# Reading an Interface Swap by Swap: A Nanobody against an LprI Family Protein

The target is a lysozyme inhibitor LprI family protein from Sphingomonas; the chain shown may be only one domain of it.

Target sequence: MIWLALFLAQADGVERTKEDEAFCSSDKSGQPYRFCMADREHARAERQLVVAFARARRAAVEQKRRIDAFRRSTGDVTLLGNPMLVLETSQRVWERSFRADCHLLGLASATGNAGTEGVTASLKCEVDRIQQRVQFLEQAF

The binder is a nanobody, a single antibody domain that usually grips its target with three loops, CDR1 to CDR3.

Starting binder sequence: DVQLQASGGGSVQAGGSLRLSCVASQNISIFNRLGWYRQVPGSQRERVALIVLGSTLYAGSVEGRFTISRDNAKNSIYLQMNNLKPEDSAVYYCRAEGLDAYWGQGTQVTVSS

This is the structural model for those sequences.
């Protein structure tokens, strides 16, 4: 089971990489190519995040309904929070964190008068953080 | 809170030019990234051009035809679009990123054959 899932994920990754290479057909040794490749991976990660957050939001709505029903049936007012509000706050705090970190990494990776290596580093930093967030959102509910 | 107002879209024949403008309600010098994105109905939003860390970067499909620029005194971001093609038809959105990110409302660009 785990091996089949990992194999299918790897096969999908190879397919997406080949599609990106075809789309980013300029000089493969140059900065425009590296930027194009990083941007496509980042755009894909952002789309995955949109999907993961939408699913988490639906789960948070359902959890709020369960909390409200429990409060009504027991009269218990000790239950905390609005899971939708907490989810939105968690997302905003996370977004600020990775933007700050990845901006810092971009500055640390920039050399001389050109920031293209810094830009690529920043985008890859964001891809990593977004993929970790997607995994968290999928597992939290 | 920062508001972005995008304008300058319209209809043009293939080969034509348009200049998009995005005016911010606050000083844009505080943002780490400024960019233009576009979206075709039914598809996800794609990056077109960025200003980041003193550099300008472009999607391969627009490189050489589009130029992103900024004017800090006017709190404005621009996208000069030359040699437009039908595949450039989309809603164009400006974006400003610092600690938080803000989007403009979008401006329609339609390029006819």
């Amino acid at each position: 089971m785990i091996w089949l899932a990992l194999f299918l994920a790897q096969a999908d990754g190879v397919e997406r990489t080949k599609e990106d290479e075809a789309f980013c057909s300029s000089d493969k040794s140059g900065q425009p190519y590296r930027f194009c490749m990083a941007d496509r991976e980042h755009a894909r990660a952002e789309r995955q995040l949109v999907v993961a957050f939408a699913r988490a939001r639906r789960a948070a709505v359902e959890q709020k309904r369960r909390i409200d029903a429990f409060r009504r049936s027991t009269g218990d007012v000790t239950l905390l929070g609005n899971p939708m509000l907490v989810l939105e706050t968690s997302q905003r705090v996370w977004e600020r964190s990775f933007r700050a970190d990845c901006h810092l990494l971009g500055l640390a990776s920039a050399t001389g008068n050109a920031g293209t290596e810094g830009v690529t580093a920043s985008l890859k930093c964001e891809v990593d953080r977004i993929q970790q967030r997607v995994q968290f959102l999928e597992q939290a509910f | 809170d920062v508001q972005l107002q995008a304008s300058g879209g319209g209809s043009v024949q293939a080969g034509g030019s348009l200049r998009l403008s995005c005016v911010a309600s606050q000083n844009i010098s505080i943002f780490n990234r400024l960019g233009w994105y576009r979206q075709v109905p039914g598809s996800q939003r794609e990056r077109v051009a960025l200003i980041v860390l003193g550099s300008t970067l472009y999607a391969g499909s627009v490189e050489g035809r589009f130029t992103i620029s900024r004017d800090n005194a006017k709190n404005s971001i621009y996208l000069q679009m030359n040699n437009l093609k039908p595949e450039d038809s989309a809603v164009y959105y400006c974006r400003a990123e610092g600690l938080d990110a803000y989007w403009g409302q979008g401006t329609q660009v339609t390029v006819s054959s």

Residues are numbered sequentially along each chain shown, not by an antibody scheme. Nothing here is measured in a laboratory: structures and binding effects alike are computational predictions.

In the starting model, all three loops and part of the framework meet the target, mostly along its helices. In CDR1, binder N32 hydrogen-bonds to target H103, and binder R33 forms a salt bridge with target E126. In CDR2, V52, L53 and L57 supply greasy contacts around target V119, L107 and F35, while the side chain of S55 hydrogen-bonds to the backbone of target G115. In CDR3, D100 pairs with target R92 and R96, and L99 packs on R96. The framework adds R47, which pairs with target D39 and E46.

Each round changes a few binder residues in the best design so far, called the reference. Before reading each answer, try predicting it from the chemistry.

## 1. Y to L at position 58, D to E at position 100

How does the variant with Y to L at position 58 (CDR2) and D to E at position 100 (CDR3) stack up against the reference, here the starting design?

It is predicted to bind less well, so the reference stays. Y58 has no steady target contact to lose, whereas D100 holds a salt bridge with target R92 and R96. E keeps the negative charge but is longer, and that extra length may suit the arginine pair less well. The model settles on no reliable placement for the variant, so its new contacts can't be read, and the two swaps aren't separated.

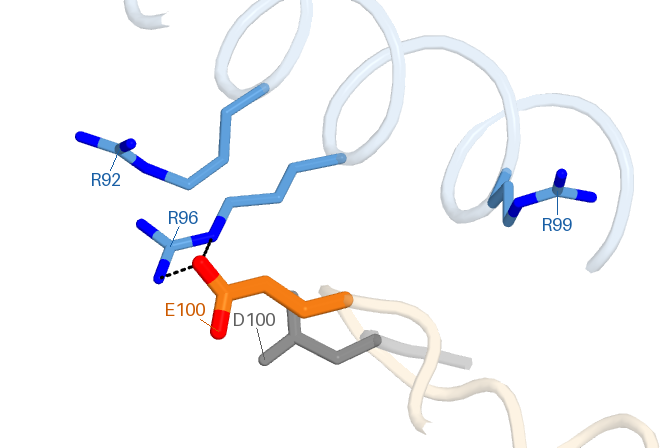
D to E at position 100, near target R92, R96 and R99, with the old side chain in gray, the new one in orange and the target's residues in blue. In every panel, a dashed line is a polar contact in that particular model; only those that persist from model to model count as bonds in the text.

## 2. V to F at position 52, S to H at position 55

Does a double swap in CDR2, V to F at position 52 and S to H at position 55, leave the predicted affinity intact?

No, predicted affinity rises, and this variant becomes the reference. V52 packs on target V119; F52 reaches both V119 and S122. H55 keeps the side-chain hydrogen bond to the backbone of G115 and also packs on T116. The likely gain is broader contact from two larger side chains, enough to offset what binder R47 gives up: its hydrogen bond to H42 and its salt bridge with E46. Which swap matters more is not shown.

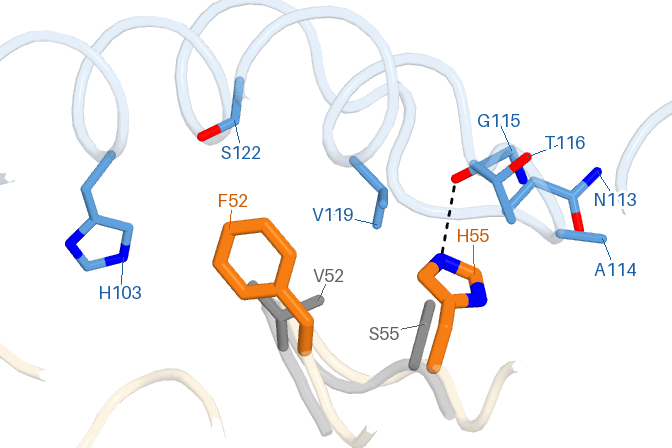
V to F at position 52 and S to H at position 55, with target residues including G115, T116, V119 and S122.

## 3. L to A at position 53, L to E at position 99

What do L to A at position 53 (CDR2) and L to E at position 99 (CDR3) do to the strength of the complex?

They weaken it greatly, by prediction, and the reference is unchanged. L53 packs on target G106, L107, G118 and V119, and A is probably too small to cover that patch. L99 packs on R96, and its backbone hydrogen-bonds to R99. An E there could in principle attract the arginines, yet the pair of swaps fails. With no trustworthy pose for the variant, the damage can't be divided between them.

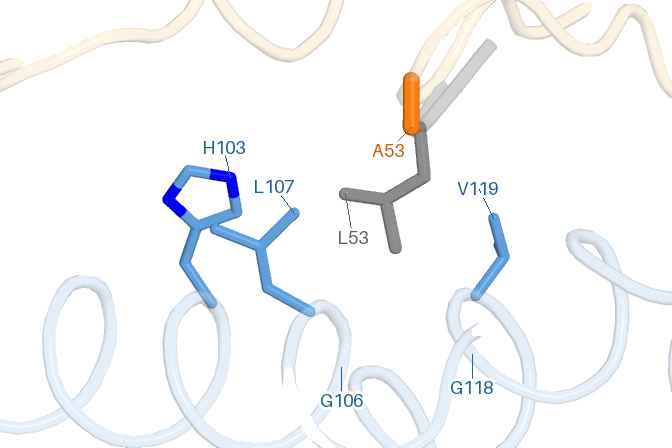
L to A at position 53, with target H103, G106, L107, G118 and V119.

## 4. Y to V at position 58, E to D at position 97

How does the variant with Y to V at position 58 (CDR2) and E to D at position 97 (CDR3) compare with the reference?

It is predicted to come out ahead, and it takes over as the reference. E97 has mixed surroundings: a salt bridge with target R99, but also target E126, of like charge, close by. The shorter D97 makes no steady contact, so both the attraction and the repulsion fade. V58 only grazes F35, while the unchanged H55 now also packs on V119. These small shifts don't clearly explain the gain.

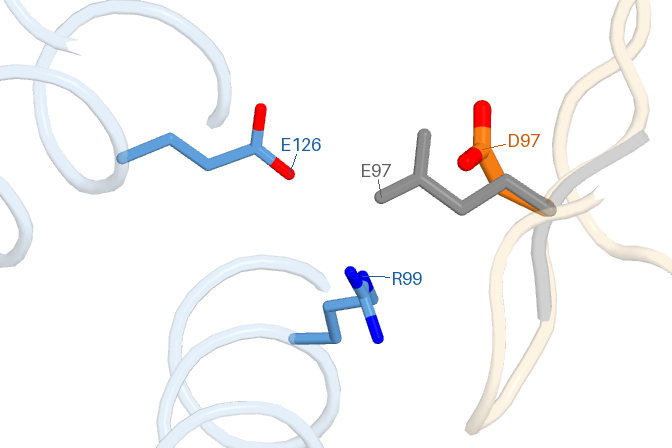
E to D at position 97, with target R99 and E126.

## 5. R to N at position 33, H to Q at position 55

Does swapping R to N at position 33 (CDR1) and H to Q at position 55 (CDR2) leave the predicted affinity intact?

No, it drops sharply, and the reference stays. R33 forms a salt bridge with target E126; N33, which is uncharged, makes no steady contact. H55 hydrogen-bonds to the backbone of G115 and packs on G115, T116 and V119, but Q55 keeps only the packing on G115. Losing a charge pair and an aromatic ring together plausibly accounts for the fall, though not for each swap's share.

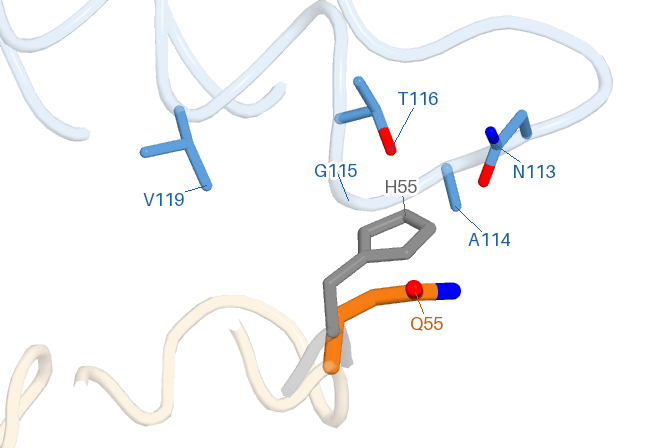
H to Q at position 55, with target N113, A114, G115, T116 and V119.

## 6. F to Y at position 52, L to P at position 53

What does the neighboring CDR2 pair, F to Y at position 52 and L to P at position 53, do to the strength of the complex?

It is predicted to weaken the complex greatly; the reference holds. Y52 doesn't look poor on its own: it packs on target F35, V119 and L123 and hydrogen-bonds to D39. P53, however, merely brushes G115 and V119, where L53 had packed on G106, L107, G118 and V119. The binder also shifts on the target. Lost greasy contact at position 53 is the likelier reason, but the swaps come together.

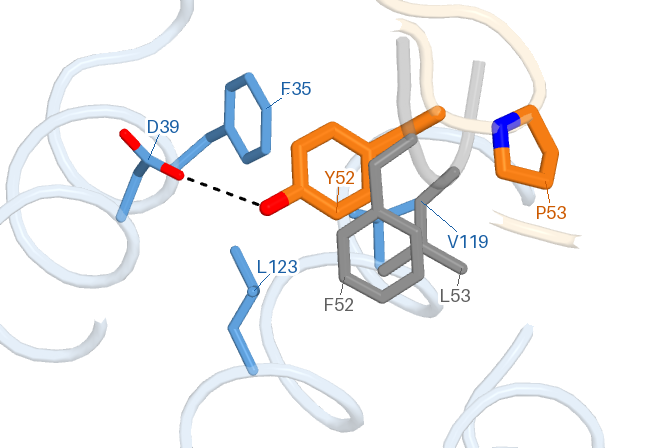
F to Y at position 52 and L to P at position 53, with target F35, D39, V119 and L123.

## 7. I to D at position 30, L to Y at position 53

How does the variant with I to D at position 30 (CDR1) and L to Y at position 53 (CDR2) stack up against the reference?

Far behind it, by prediction, so nothing is carried forward. Position 30 has no steady target contact before or after. Y53 gains a hydrogen bond to target H103 and packs on H103, V119 and S122, but gives up G106, L107 and G118, and the pose shifts. Perhaps the bulkier, more polar ring cannot settle where L53 sat. A new hydrogen bond is evidently no guarantee of a better prediction.

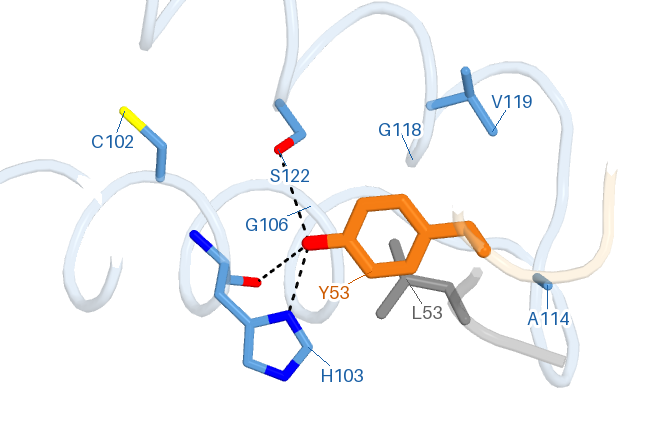
L to Y at position 53, with target residues including H103, G106, G118, V119 and S122.

## 8. R to K at position 33, L to E at position 53

Does the combination of R to K at position 33 (CDR1) and L to E at position 53 (CDR2) leave the predicted affinity intact?

No, it falls a long way, and the reference remains. K33 keeps the positive charge that R33 uses to pair with target E126. E53, by contrast, puts a negative charge where L53 packs on G106, L107, G118 and V119, and a charged group is a poor match for greasy contact. That makes E53 the natural suspect, but the variant has no dependable pose, and K33 isn't cleared.

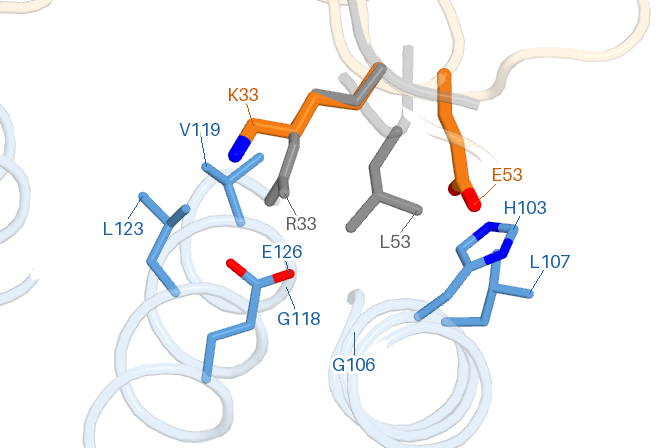
L to E at position 53 and R to K at position 33, with target residues including L107, V119 and E126.

## 9. N to T at position 32, F to Y at position 52, H to G at position 55

What do three swaps, N to T at position 32 (CDR1) with F to Y at position 52 and H to G at position 55 (both CDR2), do to the strength of the complex?

They are predicted to weaken it severely, and the reference stands. N32 hydrogen-bonds to and packs on target H103. F52 packs on V119 and S122. H55 holds the backbone of G115 and packs nearby, and G has no side chain to do either. That loss probably contributes, but the model gives no firm pose, and three simultaneous swaps can't be untangled.

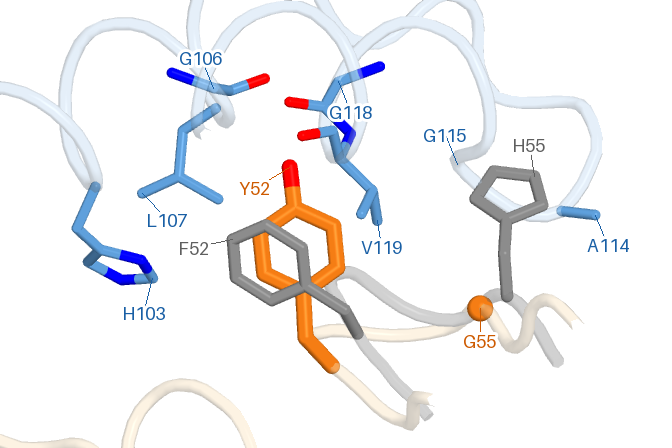
F to Y at position 52 and H to G at position 55, with target residues including H103, G115 and V119.

## 10. L to F at position 53, L to R at position 99

How does the variant with L to F at position 53 (CDR2) and L to R at position 99 (CDR3) compare with the reference?

It is predicted to be far worse, and the reference is kept. F53 is still greasy, only larger than the L53 that packs on target G106, L107, G118 and V119. R99 brings a positive charge to a neighborhood that already holds target R96 and R99, so repulsion is a reasonable inference. Because no pose can be relied on, F53 may share the blame.

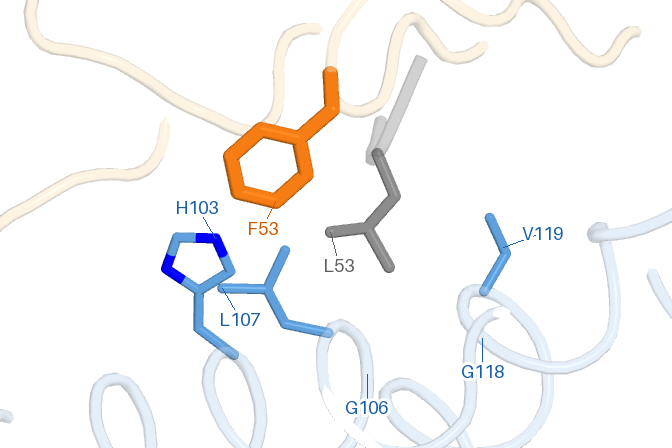
L to F at position 53, with target H103, G106, L107, G118 and V119.

## 11. L to H at position 53, L to T at position 57

Does changing L to H at position 53 and L to T at position 57, both in CDR2, leave the predicted affinity intact?

No, affinity is predicted to drop heavily, and the reference does not change. H53 packs on target H103 and V119 but loses G106, L107 and G118. L57 packs on Q31, F35, T116 and V119; T57 instead hydrogen-bonds to D39 and packs on it. The pose shifts as well. Both swaps trade greasy surface for polarity, which probably suits this patch poorly.

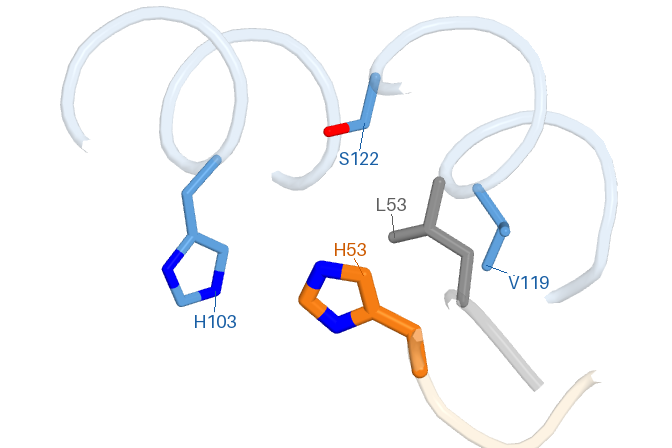
L to H at position 53, with target H103, V119 and S122.

## 12. L to H at position 50, V to H at position 58, D to E at position 97

What do L to H at position 50 and V to H at position 58 (both CDR2), with D to E at position 97 (CDR3), do to the strength of the complex?

They are predicted to strengthen it, and the variant becomes the reference. L50 packs on target F35, whereas H50 hydrogen-bonds to D39, a sensible partner for a polar ring. H58 makes no steady contact. E97 restores the salt bridge with R99, along with the nearby like charge of E126. The pose shifts, and binder Y37 gains a hydrogen bond to E46. The credit belongs to the set, not to any one swap.

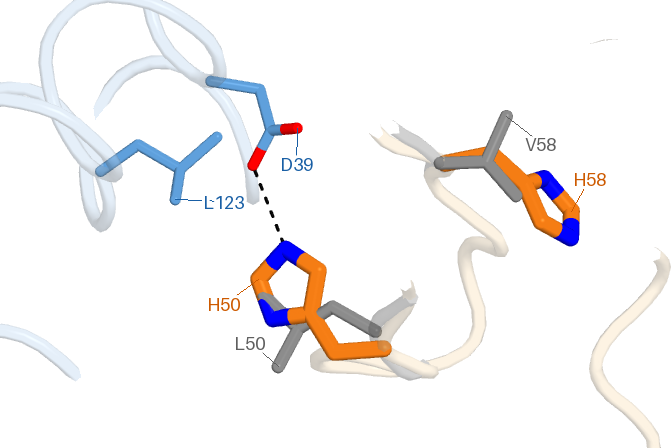
L to H at position 50 and V to H at position 58, with target D39 and L123.

## 13. H to L at position 50, F to Y at position 52, H to G at position 55

How does a CDR2 triple, H to L at position 50, F to Y at position 52 and H to G at position 55, stack up against the reference?

Far behind it, by prediction, so the reference stays. L50 loses the hydrogen bond to target D39 and only skims F35 and V119. Y52 gains a hydrogen bond to H103 but no longer packs on L123. G55 just grazes A114, where H55 had packed on F35, T116 and V119 and bonded to the backbone of G115. The missing side chain at position 55 is a plausible major loss, though the pose shifts too.

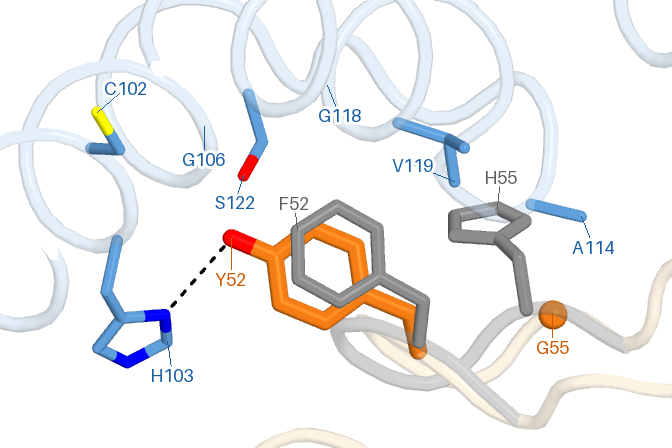
F to Y at position 52 and H to G at position 55, with target residues including H103, A114, V119 and S122.

## 14. N to S at position 32, D to G at position 100

Does the pairing of N to S at position 32 (CDR1) and D to G at position 100 (CDR3) leave the predicted affinity intact?

No, a large loss is predicted, and the reference is retained. S32 trades its predecessor's hydrogen bond to target H103 for hydrogen bonds to the backbone of A114. G100 has no charge with which to pair with R92 and R96, and merely touches H103 and L107. The binder now sits differently on the target. Losing that salt bridge is the clearest likely cause, though N32 also changes.

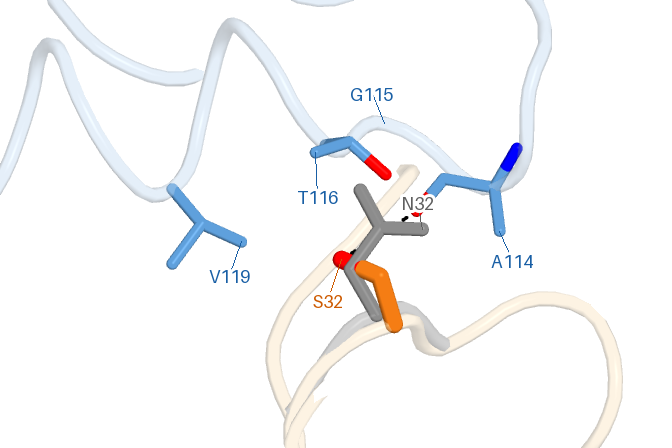
N to S at position 32, with target A114, G115, T116 and V119.

## 15. L to F at position 53, D to W at position 100, A to I at position 101

What do L to F at position 53 (CDR2), D to W at position 100 and A to I at position 101 (both CDR3) do to the strength of the complex?

They are expected to weaken it greatly, leaving the reference in place. W100 is large and uncharged, so it cannot replace D100's salt bridge with target R92 and R96. L53 now packs on H103 and V119, and A101 barely meets R99. The lost charge is a likely factor, but the variant's pose is unresolved and the other two swaps add bulk of their own.

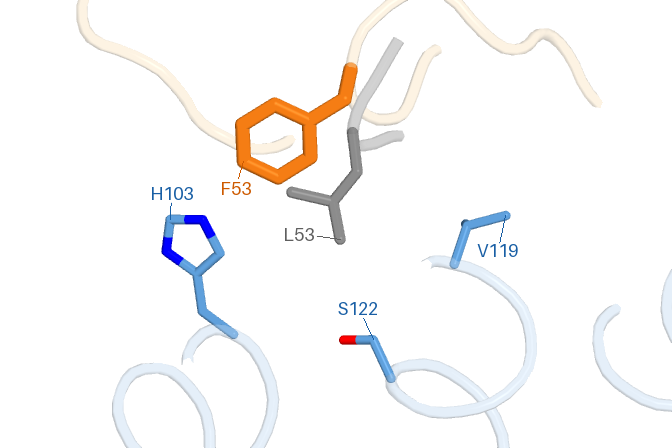
L to F at position 53, with target H103, V119 and S122.

## 16. R to Y at position 33, L to H at position 53, A to G at position 59

How does the variant with R to Y at position 33 (CDR1), L to H at position 53 and A to G at position 59 (both CDR2) compare with the reference?

It is predicted to fall far short, and the reference survives. Y33 lacks the positive charge that pairs R33 with target E126. H53 replaces a greasy side chain that packs on H103 and V119. A59 only brushes R40, so it has little to lose. The lost charge pair is a fair inference, but no reliable pose shows how the three swaps share the effect.

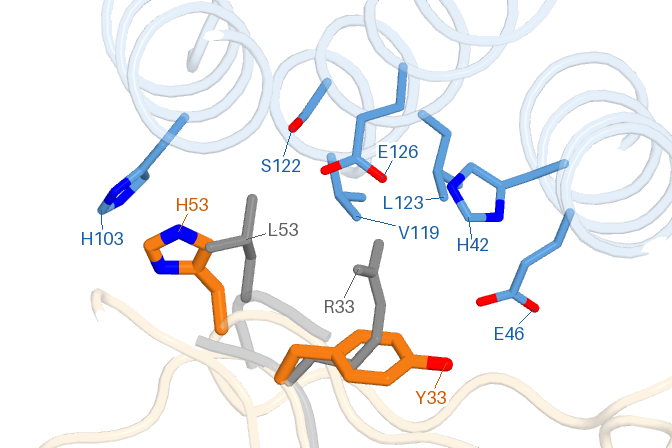
L to H at position 53 and R to Y at position 33, with target residues including H103, V119 and E126.

## 17. F to V at position 52, H to Y at position 58

Does a CDR2 double, F to V at position 52 and H to Y at position 58, leave the predicted affinity intact?

Yes, roughly: the variant is predicted to be level with the reference, which is therefore kept. V52 packs on target V119 but loses S122 and L123, and Y58 only skims D39. Elsewhere, R33 gains a hydrogen bond to H42, while H55 loses its packing on F35 and T116. These gains and losses may simply balance. F52 therefore looks helpful at most, not essential.

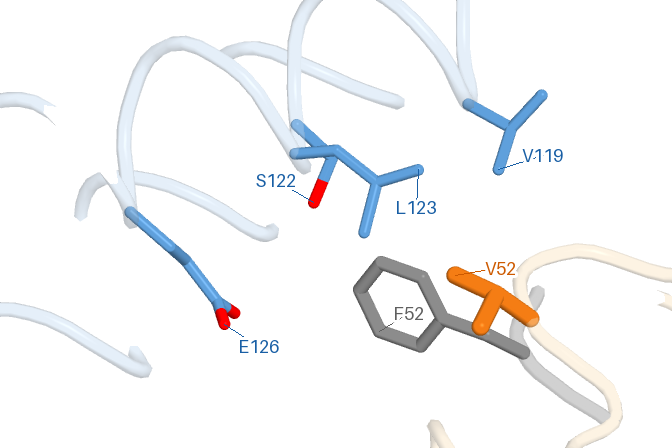
F to V at position 52, with target V119, S122, L123 and E126.

## What this target wants from a binder

The best design overall is the reference set in round 12. It differs from the start by H50, F52, H55 and H58, and is predicted to bind far better.

Final binder sequence: DVQLQASGGGSVQAGGSLRLSCVASQNISIFNRLGWYRQVPGSQRERVAHIFLGHTLHAGSVEGRFTISRDNAKNSIYLQMNNLKPEDSAVYYCRAEGLDAYWGQGTQVTVSS

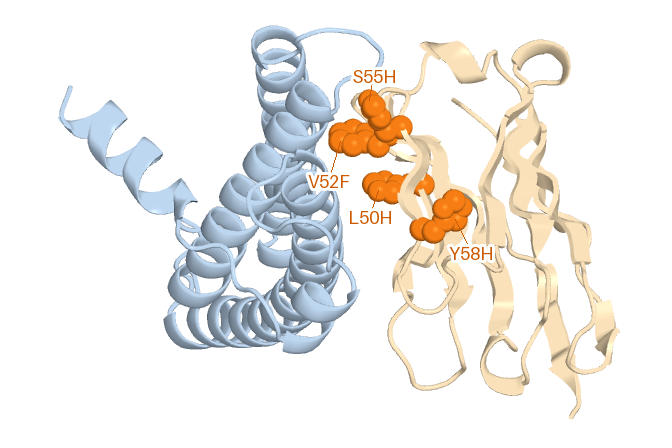
The whole final complex, with the target in pale blue, the binder in pale orange and the side chains that differ from the start as orange spheres.

The predictions favor a greasy center framed by charge pairs. At position 53, L is the safest choice: A, P, Y, E, F and H all appear in far weaker variants, always alongside other swaps. Since even greasy F fails, size and shape probably matter as well as greasiness. L57 seems to do a similar job against target F35.

Around that center, the predictions favor R at position 33 to face target E126, and D at position 100 to face R92 and R96. No replacement tried at either position belongs to a winning variant, not even the like-charged K33 or E100. L99 is also best kept, since neither charge tried there does well. N32, beside H103, has no successful substitute either.

H55 suits the loop at G115, where it combines a hydrogen bond with packing; Q and G both accompany large predicted losses. H50 offers a polar partner for D39, though its benefit is never isolated. Position 52 accepts F or V at about the same predicted level, while Y appears only in losing combinations. Positions 58 and 97 look more forgiving: several residues serve at 58, and both E and D occur in winning designs at 97.

What to avoid, then, is charge or lost bulk at position 53, loss of the charges at 33 and 100, and an empty position 55. Nor should a new hydrogen bond be taken as progress by itself, because several far weaker variants gain one. Most swaps were made in groups, so these remain predicted preferences, not proven rules.